# Side-chain recognition at a nanobody interface

The target is the MDMPI C-terminal domain-containing protein from Thermomonosporaceae.

Target sequence: MDDGRTPELRLAALAAHLSARRLDVGLDSRGLRVRKAQAKGHVEDTISCRVRPEDGGRLWYFTSGGEPIAPADRVTDAAVFVLGHLAGEGR

Starting nanobody, numbered sequentially along the chain: QVQLQESGGGLVQAGGSLRLSCAASGSISSKYRLTWYRQAPGKQREWVATMMSPGSLSYASSVEGRFTLSRDNAKNTVYLQMNSLKPEDTAVYYCNLFSGGSSYWGQGTQVTVSS

Here is the predicted structure of the unmutated complex.
């Protein structure tokens, strides 16, 4: 029942939502690299998607630091979190 | 509007314990995320632990087994019990509440662990 819901497909869905929000995104074997342009360079993080045992084994997105973002079936919530996360990184 | 008040920081010897509190005032959705972060001088802010309501708890690997989240729903307060403290736990600890599409921050509380 996680057939077409592989972590890679979930990261692709998030990539589409982040791209629509003007973030620079790249998907590779390490995860979803997201960048936001700043007046002086950029801020970035790499988002992963994996099973979260603490939530019944549902797929979740995570920051590079391991912070849980949102369930992968809540992609809009994940995108909002990532925007806020990158704003904090650039501070 | 929600206001957060952090408390419980202080000076403690290595191996000791502290309990931090993050008390929320105002109207809070039954669905929320409360997160502790910490920041030591000259370092980037570090994720410590997250409580999801409804949902589960998550801990950074550096604190798992030593720090424990809990809450008192009657007081709208989330606690971070910090045991077996180490000098590297020294930081300003911040709580962040995400609720109803909005993010709220506390003022921070200093934790200093002496060797």
């Amino acid at each position: 029942m996680d057939d077409g819901r592989t972590p890679e497909l979930r990261l692709a869905a998030l990539a589409a939502h982040l791209s629509a929000r003007r973030l620079d995104v790249g998907l590779d074997s390490r995860g979803l690299r997201v960048r936001k342009a700043q007046a002086k360079g950029h801020v970035e993080d790499t988002i992963s998607c994996r099973v979260r045992p603490e939530d019944g084994g549902r797929l979740w997105y995570f920051t590079s630091g391991g912070e849980p973002i949102a369930p992968a079936d809540r992609v809009t919530d994940a995108a909002v979190f990532v925007l806020g996360h990158l704003a904090g990184e650039g501070r | 509007q929600v206001q957060l008040q952090e408390s419980g920081g202080g000076l403690v010897q290595a191996g000791g314990s502290l309990r931090l509190s993050c008390a929320a005032s105002g109207s809070i959705s039954s669905k929320y995320r409360l997160t502790w972060y910490r920041q030591a001088p000259g370092k980037q802010r570090e994720w410590v632990a997250t409580m999801m309501s409804p949902g589960s708890l998550s801990y950074a690997s550096s604190v798992e087994g030593r720090f424990t989240l809990s809450r008192d729903n009657a007081k709208n307060t989330v606690y971070l019990q910090m045991n077996s403290l180490k000098p590297e736990d020294t930081a300003v600890y911040y709580c962040n509440l995400f609720s109803g599409g909005s993010s709220y921050w506390g003022q921070g509380t200093q934790v200093t662990v002496s060797s």

All structures and outcomes here are computed predictions rather than measurements.

## Trial 1: S56V

S56V places valine in the binder's CDR2, where Ser56 hydrogen-bonds to target Arg52. The modelled interface is essentially unchanged, and the starting design remains the parent sequence, the best so far against which each edit is judged.

Valine has no hydroxyl and only grazes Arg52, which suggests that the serine's hydrogen bond contributes little.

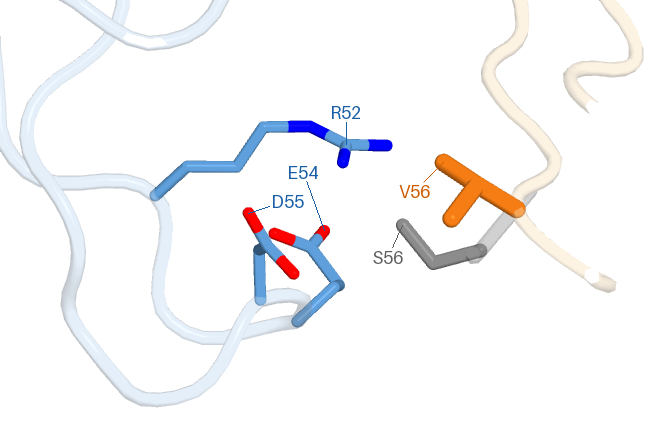
S56V beside target Arg52, Glu54 and Asp55, with the old side chain gray, the new one orange and target residues blue. Only one of the repeated predictions is pictured each time, with dashes for its possible hydrogen bonds; the description keeps to bonds found in a majority of the models.

## Trial 2: R33K

Binder Arg33, in CDR1, forms a salt bridge with target Glu67, hydrogen-bonds to the backbone of Pro68 and Ile69, and rests against Phe81. R33K substitutes lysine. The variant scores below the parent sequence and is set aside.

Lysine keeps most of these contacts but misses the Ile69 backbone. Binder Met52 also loses touch with target Pro68, and binder Arg45 comes near the like-charged target Arg91. A single ammonium group probably cannot span as many acceptors as arginine's broad guanidinium.

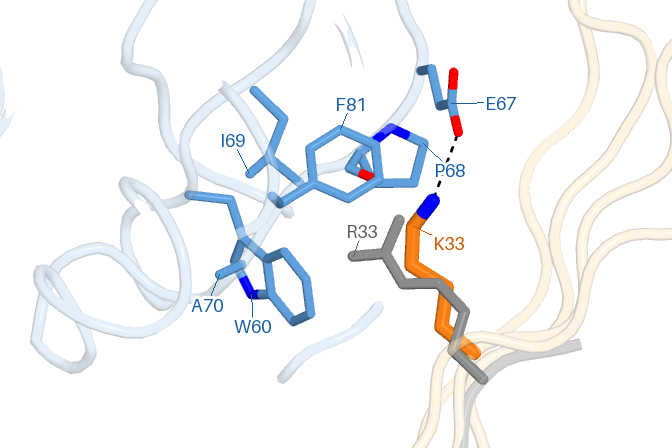
R33K with target Glu67, Pro68, Ile69 and Phe81.

## Trial 3: R33V

R33V puts a short, branched hydrocarbon in place of the binder arginine that links target Glu67, Pro68, Ile69 and Phe81. The modelled interface deteriorates sharply, and the edit is dropped.

No reliable binding arrangement emerges. Valine offers neither charge nor side-chain hydrogen bonds, so the likely cause is the loss of arginine's polar network.

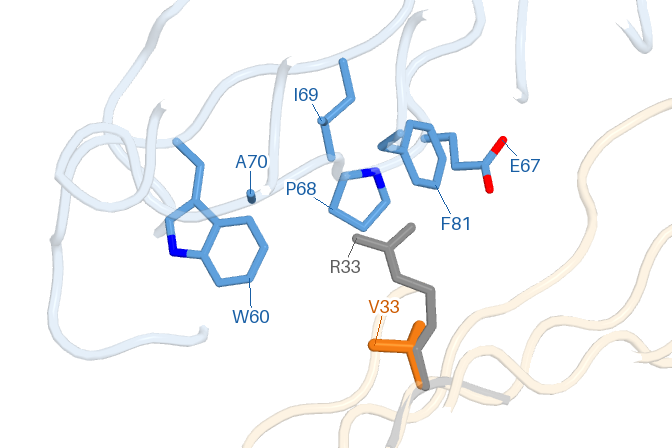
R33V laid onto the parent pose, near target Glu67, Pro68, Ile69 and Phe81.

## Trial 4: M52S

Binder Met52, in CDR2, lies against target Trp60, on a strand, and Pro68, in a loop. M52S makes it small and polar. The edit is predicted to be severely damaging, so methionine stays.

The complex cannot be modelled with confidence. Serine is presumably too short and too polar to cover the tryptophan and proline rings.

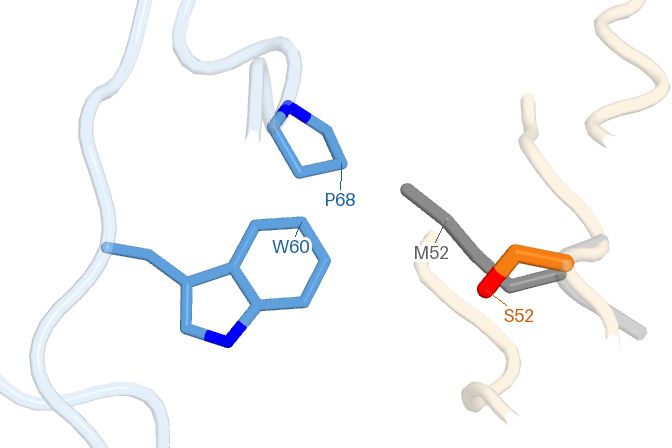
M52S laid onto the parent pose, beside target Trp60 and Pro68.

## Trial 5: R33G

R33G removes the binder side chain that pairs with target Glu67 and reaches Pro68, Ile69 and Phe81. This variant scores far below the parent sequence and is discarded.

Its placement on the target is uncertain. Glycine cannot crowd anything, so the result points to missing interactions, perhaps compounded by a more flexible CDR1.

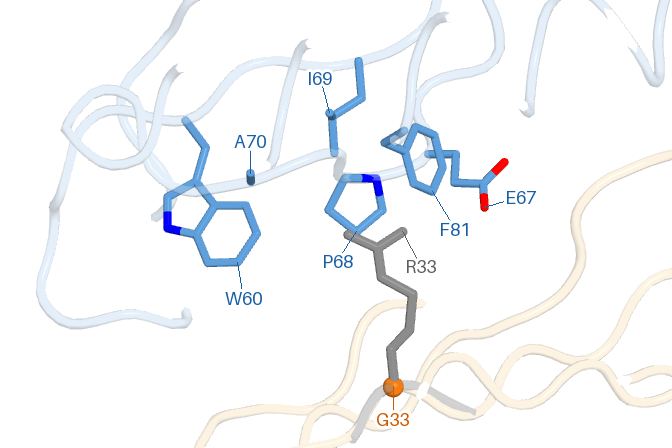
R33G laid onto the parent pose, with target Glu67, Pro68, Ile69 and Phe81.

## Trial 6: R33F

R33F offers an aromatic ring where binder Arg33 meets target Phe81 and bonds to the stretch from Glu67 to Ile69. The change is expected to hurt greatly and is not kept.

No dependable pose is found. A ring might in principle pack with Phe81, but bulk apparently cannot replace the bonds to a carboxylate and backbone carbonyls.

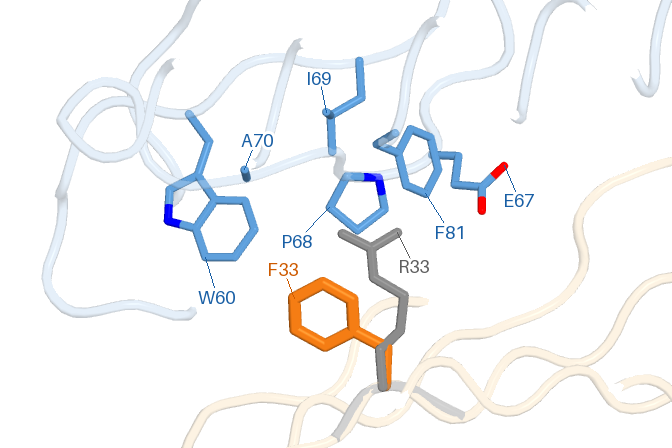
R33F laid onto the parent pose, among target Glu67, Pro68, Ile69 and Phe81.

## Trial 7: K31Y

Binder Lys31, in CDR1, has no persistent contact with the target. K31Y exchanges it for tyrosine. The modelled interface deteriorates badly, and lysine is retained.

The variant has no well-defined pose, and the contacts do not explain why. A residue without a steady partner is not necessarily free to change.

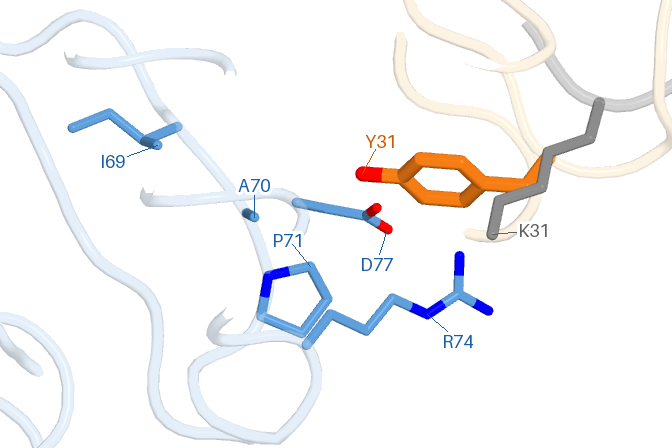
K31Y near target Ile69, Ala70, Pro71, Arg74 and Asp77.

## Trial 8: M52F

M52F replaces the flexible binder methionine lying on target Trp60 and Pro68 with phenylalanine. The modelled interface improves, and this variant becomes the parent sequence.

Binder Phe52 keeps both contacts and also packs against target Arg52. A broad, rigid ring probably covers this patch more fully, since it suits tryptophan, proline and the flat end of arginine alike. That reading also fits the poor showing of serine.

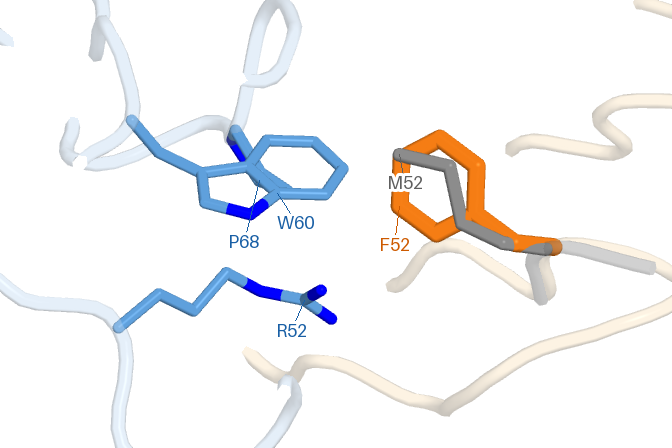
M52F with target Arg52, Trp60 and Pro68.

## Trial 9: F98Y

F98Y adds a hydroxyl to binder Phe98, a CDR3 residue with no steady target contact at this stage. The variant scores below the parent sequence, so phenylalanine stays.

Tyrosine merely brushes target Val80, in a helix. Its hydroxyl may be poorly accommodated beside a nonpolar side chain, though so faint a contact is weak evidence.

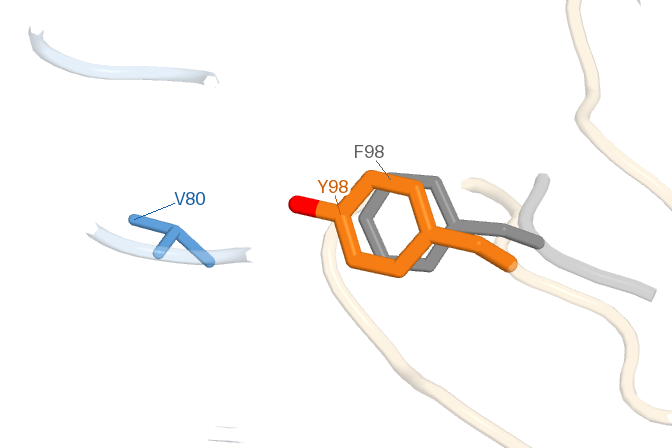
F98Y beside target Val80.

## Trial 10: S56D

In the parent sequence, binder Ser56 hydrogen-bonds to target Arg52 and now also touches Glu54. S56D introduces a negative charge here. The edit is predicted to be advantageous and is carried forward alongside M52F.

Asp56 forms a salt bridge with target Arg52, and elsewhere binder Phe98 settles against target Val80 and Phe81. These gains seem to outweigh the closeness of Asp56 to the like-charged target Asp55. Since serine and valine performed alike, charge is the likely advantage.

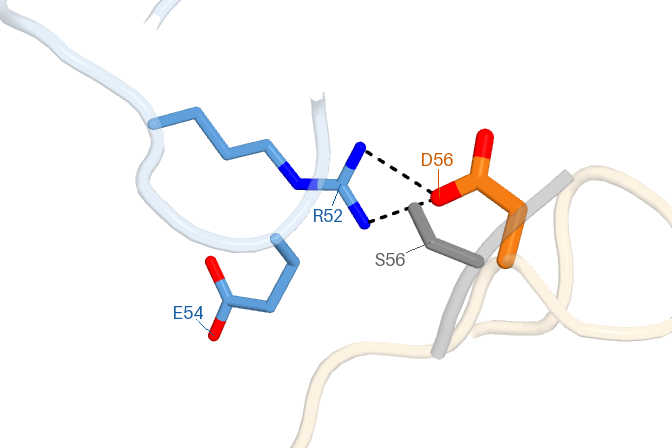
S56D with target Arg52 and Glu54.

## Trial 11: T50S

Binder Thr50, in CDR2, makes only glancing contact with target Glu67. T50S removes its methyl group. The modelled interface deteriorates steeply, and the edit is rejected.

Serine grazes Glu67 just as threonine did, but binder Phe98 loses target Val80, and binder Lys31 approaches the like-charged target Arg74. The local contact does not account for so large an effect; the methyl may help position neighbouring binder side chains.

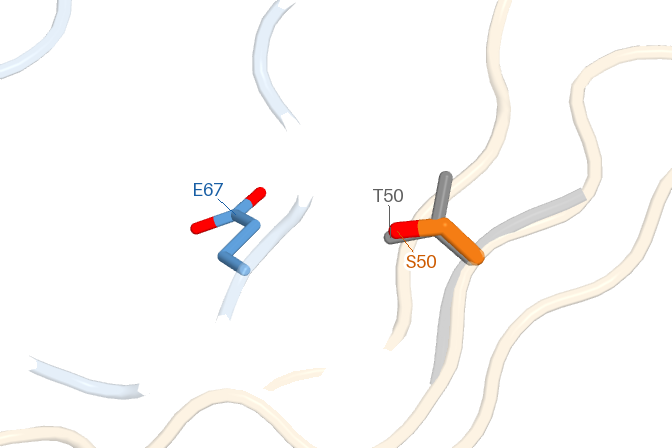
T50S beside target Glu67.

## Trial 12: L57G

Binder Leu57, in CDR2, hydrogen-bonds to target Arg52 through its backbone. L57G strips away its side chain. The result scores far below the parent sequence and is not adopted.

The pose shifts and Gly57 hardly reaches Arg52. Binder Asp56 is no longer close to target Asp55, but any relief is evidently insufficient. A side chain at position 57 probably helps hold CDR2 in shape, whereas glycine loosens it.

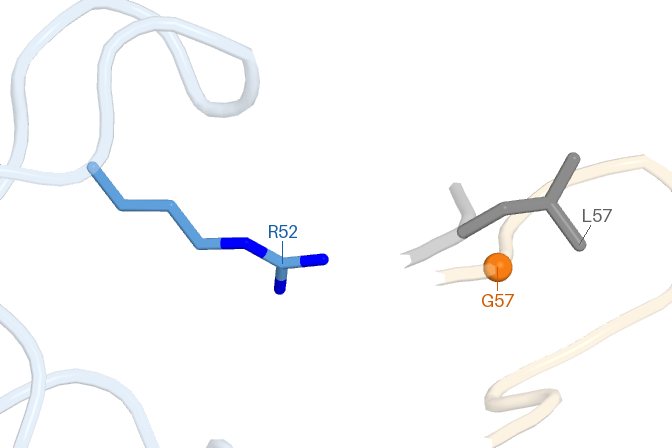
L57G beside target Arg52.

## Trial 13: F98I

Binder Phe98 now rests on target Val80 and Phe81. F98I trades its ring for a branched aliphatic side chain. The edit is expected to hurt, and the parent sequence stands.

Isoleucine makes no lasting target contact, and the backbone hydrogen bond from binder Leu57 to target Arg52 also disappears. Taken with the tyrosine result, this suggests that the helix favors a ring with phenylalanine's reach and no polar tip.

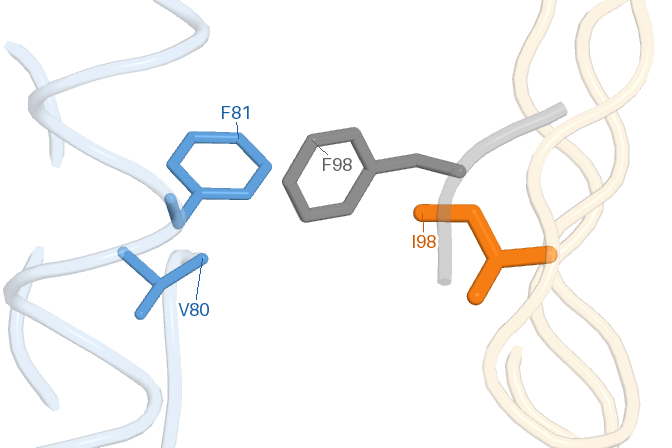
F98I with target Val80 and Phe81.

## Trial 14: R33N

R33N substitutes a neutral amide for binder Arg33, still engaged with target Glu67, Pro68, Ile69 and Phe81. It is predicted to be highly damaging, and arginine remains.

The variant cannot be placed reliably on the target. Asparagine can donate hydrogen bonds but is short and uncharged. Only lysine has preserved a pose among the replacements here, implying a need for a long, positive side chain.

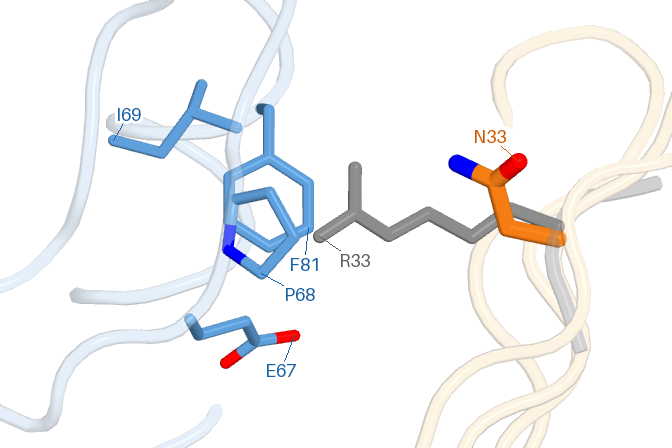
R33N laid onto the parent pose, near target Glu67, Pro68, Ile69 and Phe81.

## Trial 15: S58Y

Binder Ser58, in CDR2, hydrogen-bonds to target Arg52 and sits against Pro68. S58Y greatly enlarges it while keeping a hydroxyl. The modelled interface deteriorates markedly, so the edit is left behind.

The nanobody adopts a different pose, with Tyr58 against target Leu83 and Gly84. The space between target Arg52 and Pro68 is probably too tight for a ring, and the new contacts do not compensate.

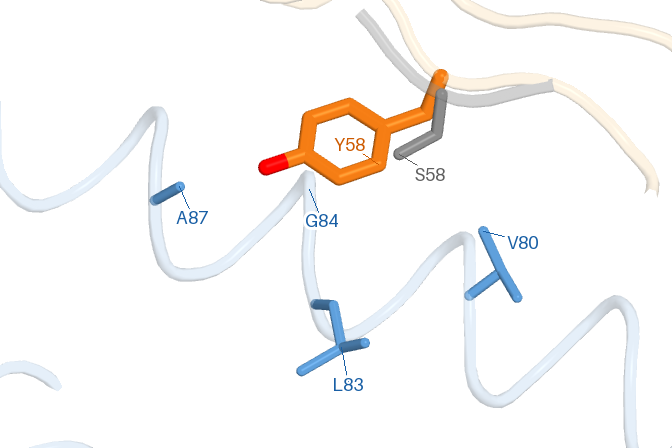
S58Y with the old binder laid onto the new pose, near target Val80, Leu83, Gly84 and Ala87.

## Trial 16: L57I

L57I swaps binder Leu57, whose backbone bonds to target Arg52, for its isomer. The edit is predicted to be tolerated, with no clear gain, and the parent sequence keeps leucine.

Ile57 touches target Arg52 and Glu54 only lightly, and the backbone hydrogen bond is absent. That bond therefore seems dispensable, and the penalty for glycine more likely reflects lost bulk or rigidity.

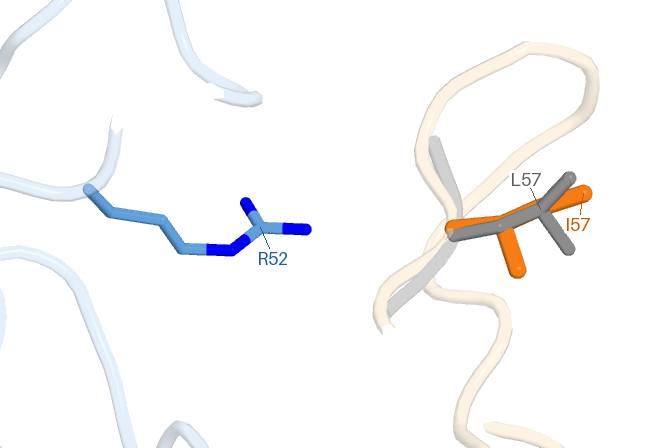
L57I beside target Arg52.

## Trial 17: F52D

F52D puts a carboxylate where binder Phe52 covers target Arg52, Trp60 and Pro68. The variant scores well below the parent sequence, a large loss, and is discarded.

Binder Asp52 gains a salt bridge to target Arg52 but gives up the ring's packing. Binder Asp56 and Leu57 lose their bonds to that arginine, and binder Arg33 loses its salt bridge to target Glu67. New contacts of binder Thr50 with target Pro68, and binder Asp56 with target Asp55, do not make up the difference. The new ion pair appears to displace an existing one while leaving a nonpolar patch uncovered.

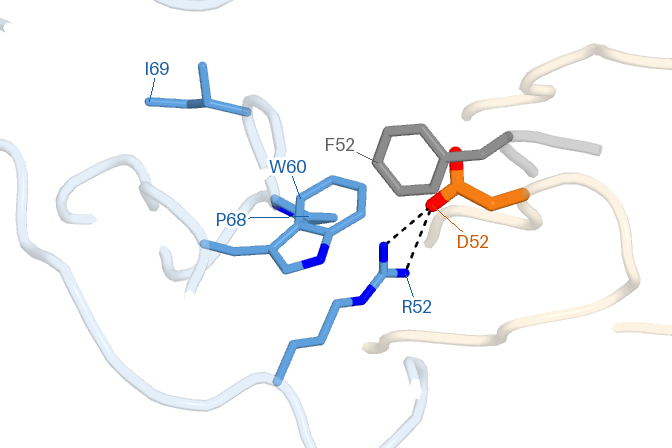
F52D with target Arg52, Trp60, Pro68 and Ile69.

## Trial 18: F52Q

F52Q replaces the binder ring lying on target Arg52, Trp60 and Pro68 with glutamine. The edit is expected to hurt substantially, and phenylalanine is kept.

Glutamine reaches only Trp60. It is similar in length to methionine, which also contacted Pro68, so the patch seems to need nonpolar character as well as reach.

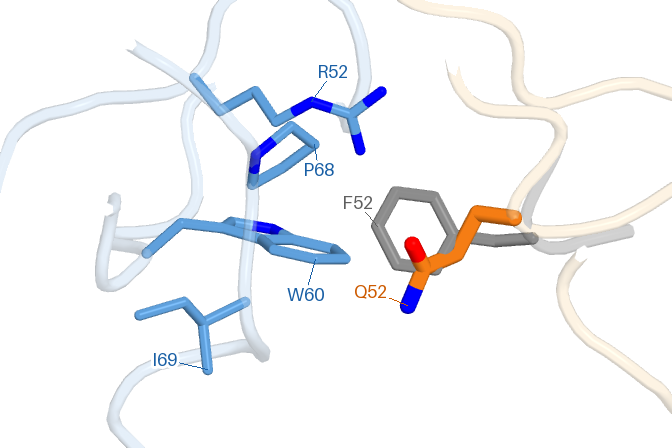
F52Q with target Arg52, Trp60, Pro68 and Ile69.

## What the target wants from a binder

The best design overall is M52F/S56D. It scores far above the starting nanobody, and its interface is predicted with confidence.

Final sequence: QVQLQESGGGLVQAGGSLRLSCAASGSISSKYRLTWYRQAPGKQREWVATMFSPGDLSYASSVEGRFTLSRDNAKNTVYLQMNSLKPEDTAVYYCNLFSGGSSYWGQGTQVTVSS

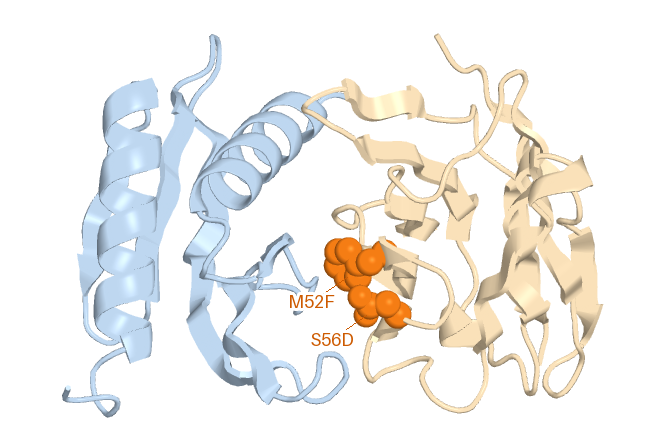
The final complex, with the target pale blue, the binder pale orange and the side chains changed by M52F/S56D as orange spheres.

The predictions favor arginine at binder position 33, where it pairs with target Glu67, bonds to the backbone of Pro68 and Ile69, and rests on Phe81. They favor phenylalanine at binder position 52, covering target Arg52, Trp60 and Pro68, and again at 98, against target Val80 and Phe81. Target Arg52 is best met by aspartate at binder position 56 with a small serine at 58. Leucine or isoleucine serves at binder position 57.

The binder's framework also contributes in the model, although these residues were not varied. Tyr37 hydrogen-bonds to target Glu67, Trp47 lies along target Gly66 to Pro68, Arg45 bonds to the backbone of target Gly88, and Trp105 rests on target Arg91. Like charges remain close between binder Asp56 and target Asp55, and between binder Glu64 and target Glu54.

In the binder, the predictions argue against short or uncharged residues at 33, polar or acidic ones at 52, glycine at 57 and a bulky ring at 58. Lysine at 33 and tyrosine or isoleucine at 98 carry smaller predicted penalties. The predictions also favor keeping Lys31 and Thr50, which have little direct contact with the target yet proved costly to replace in the models.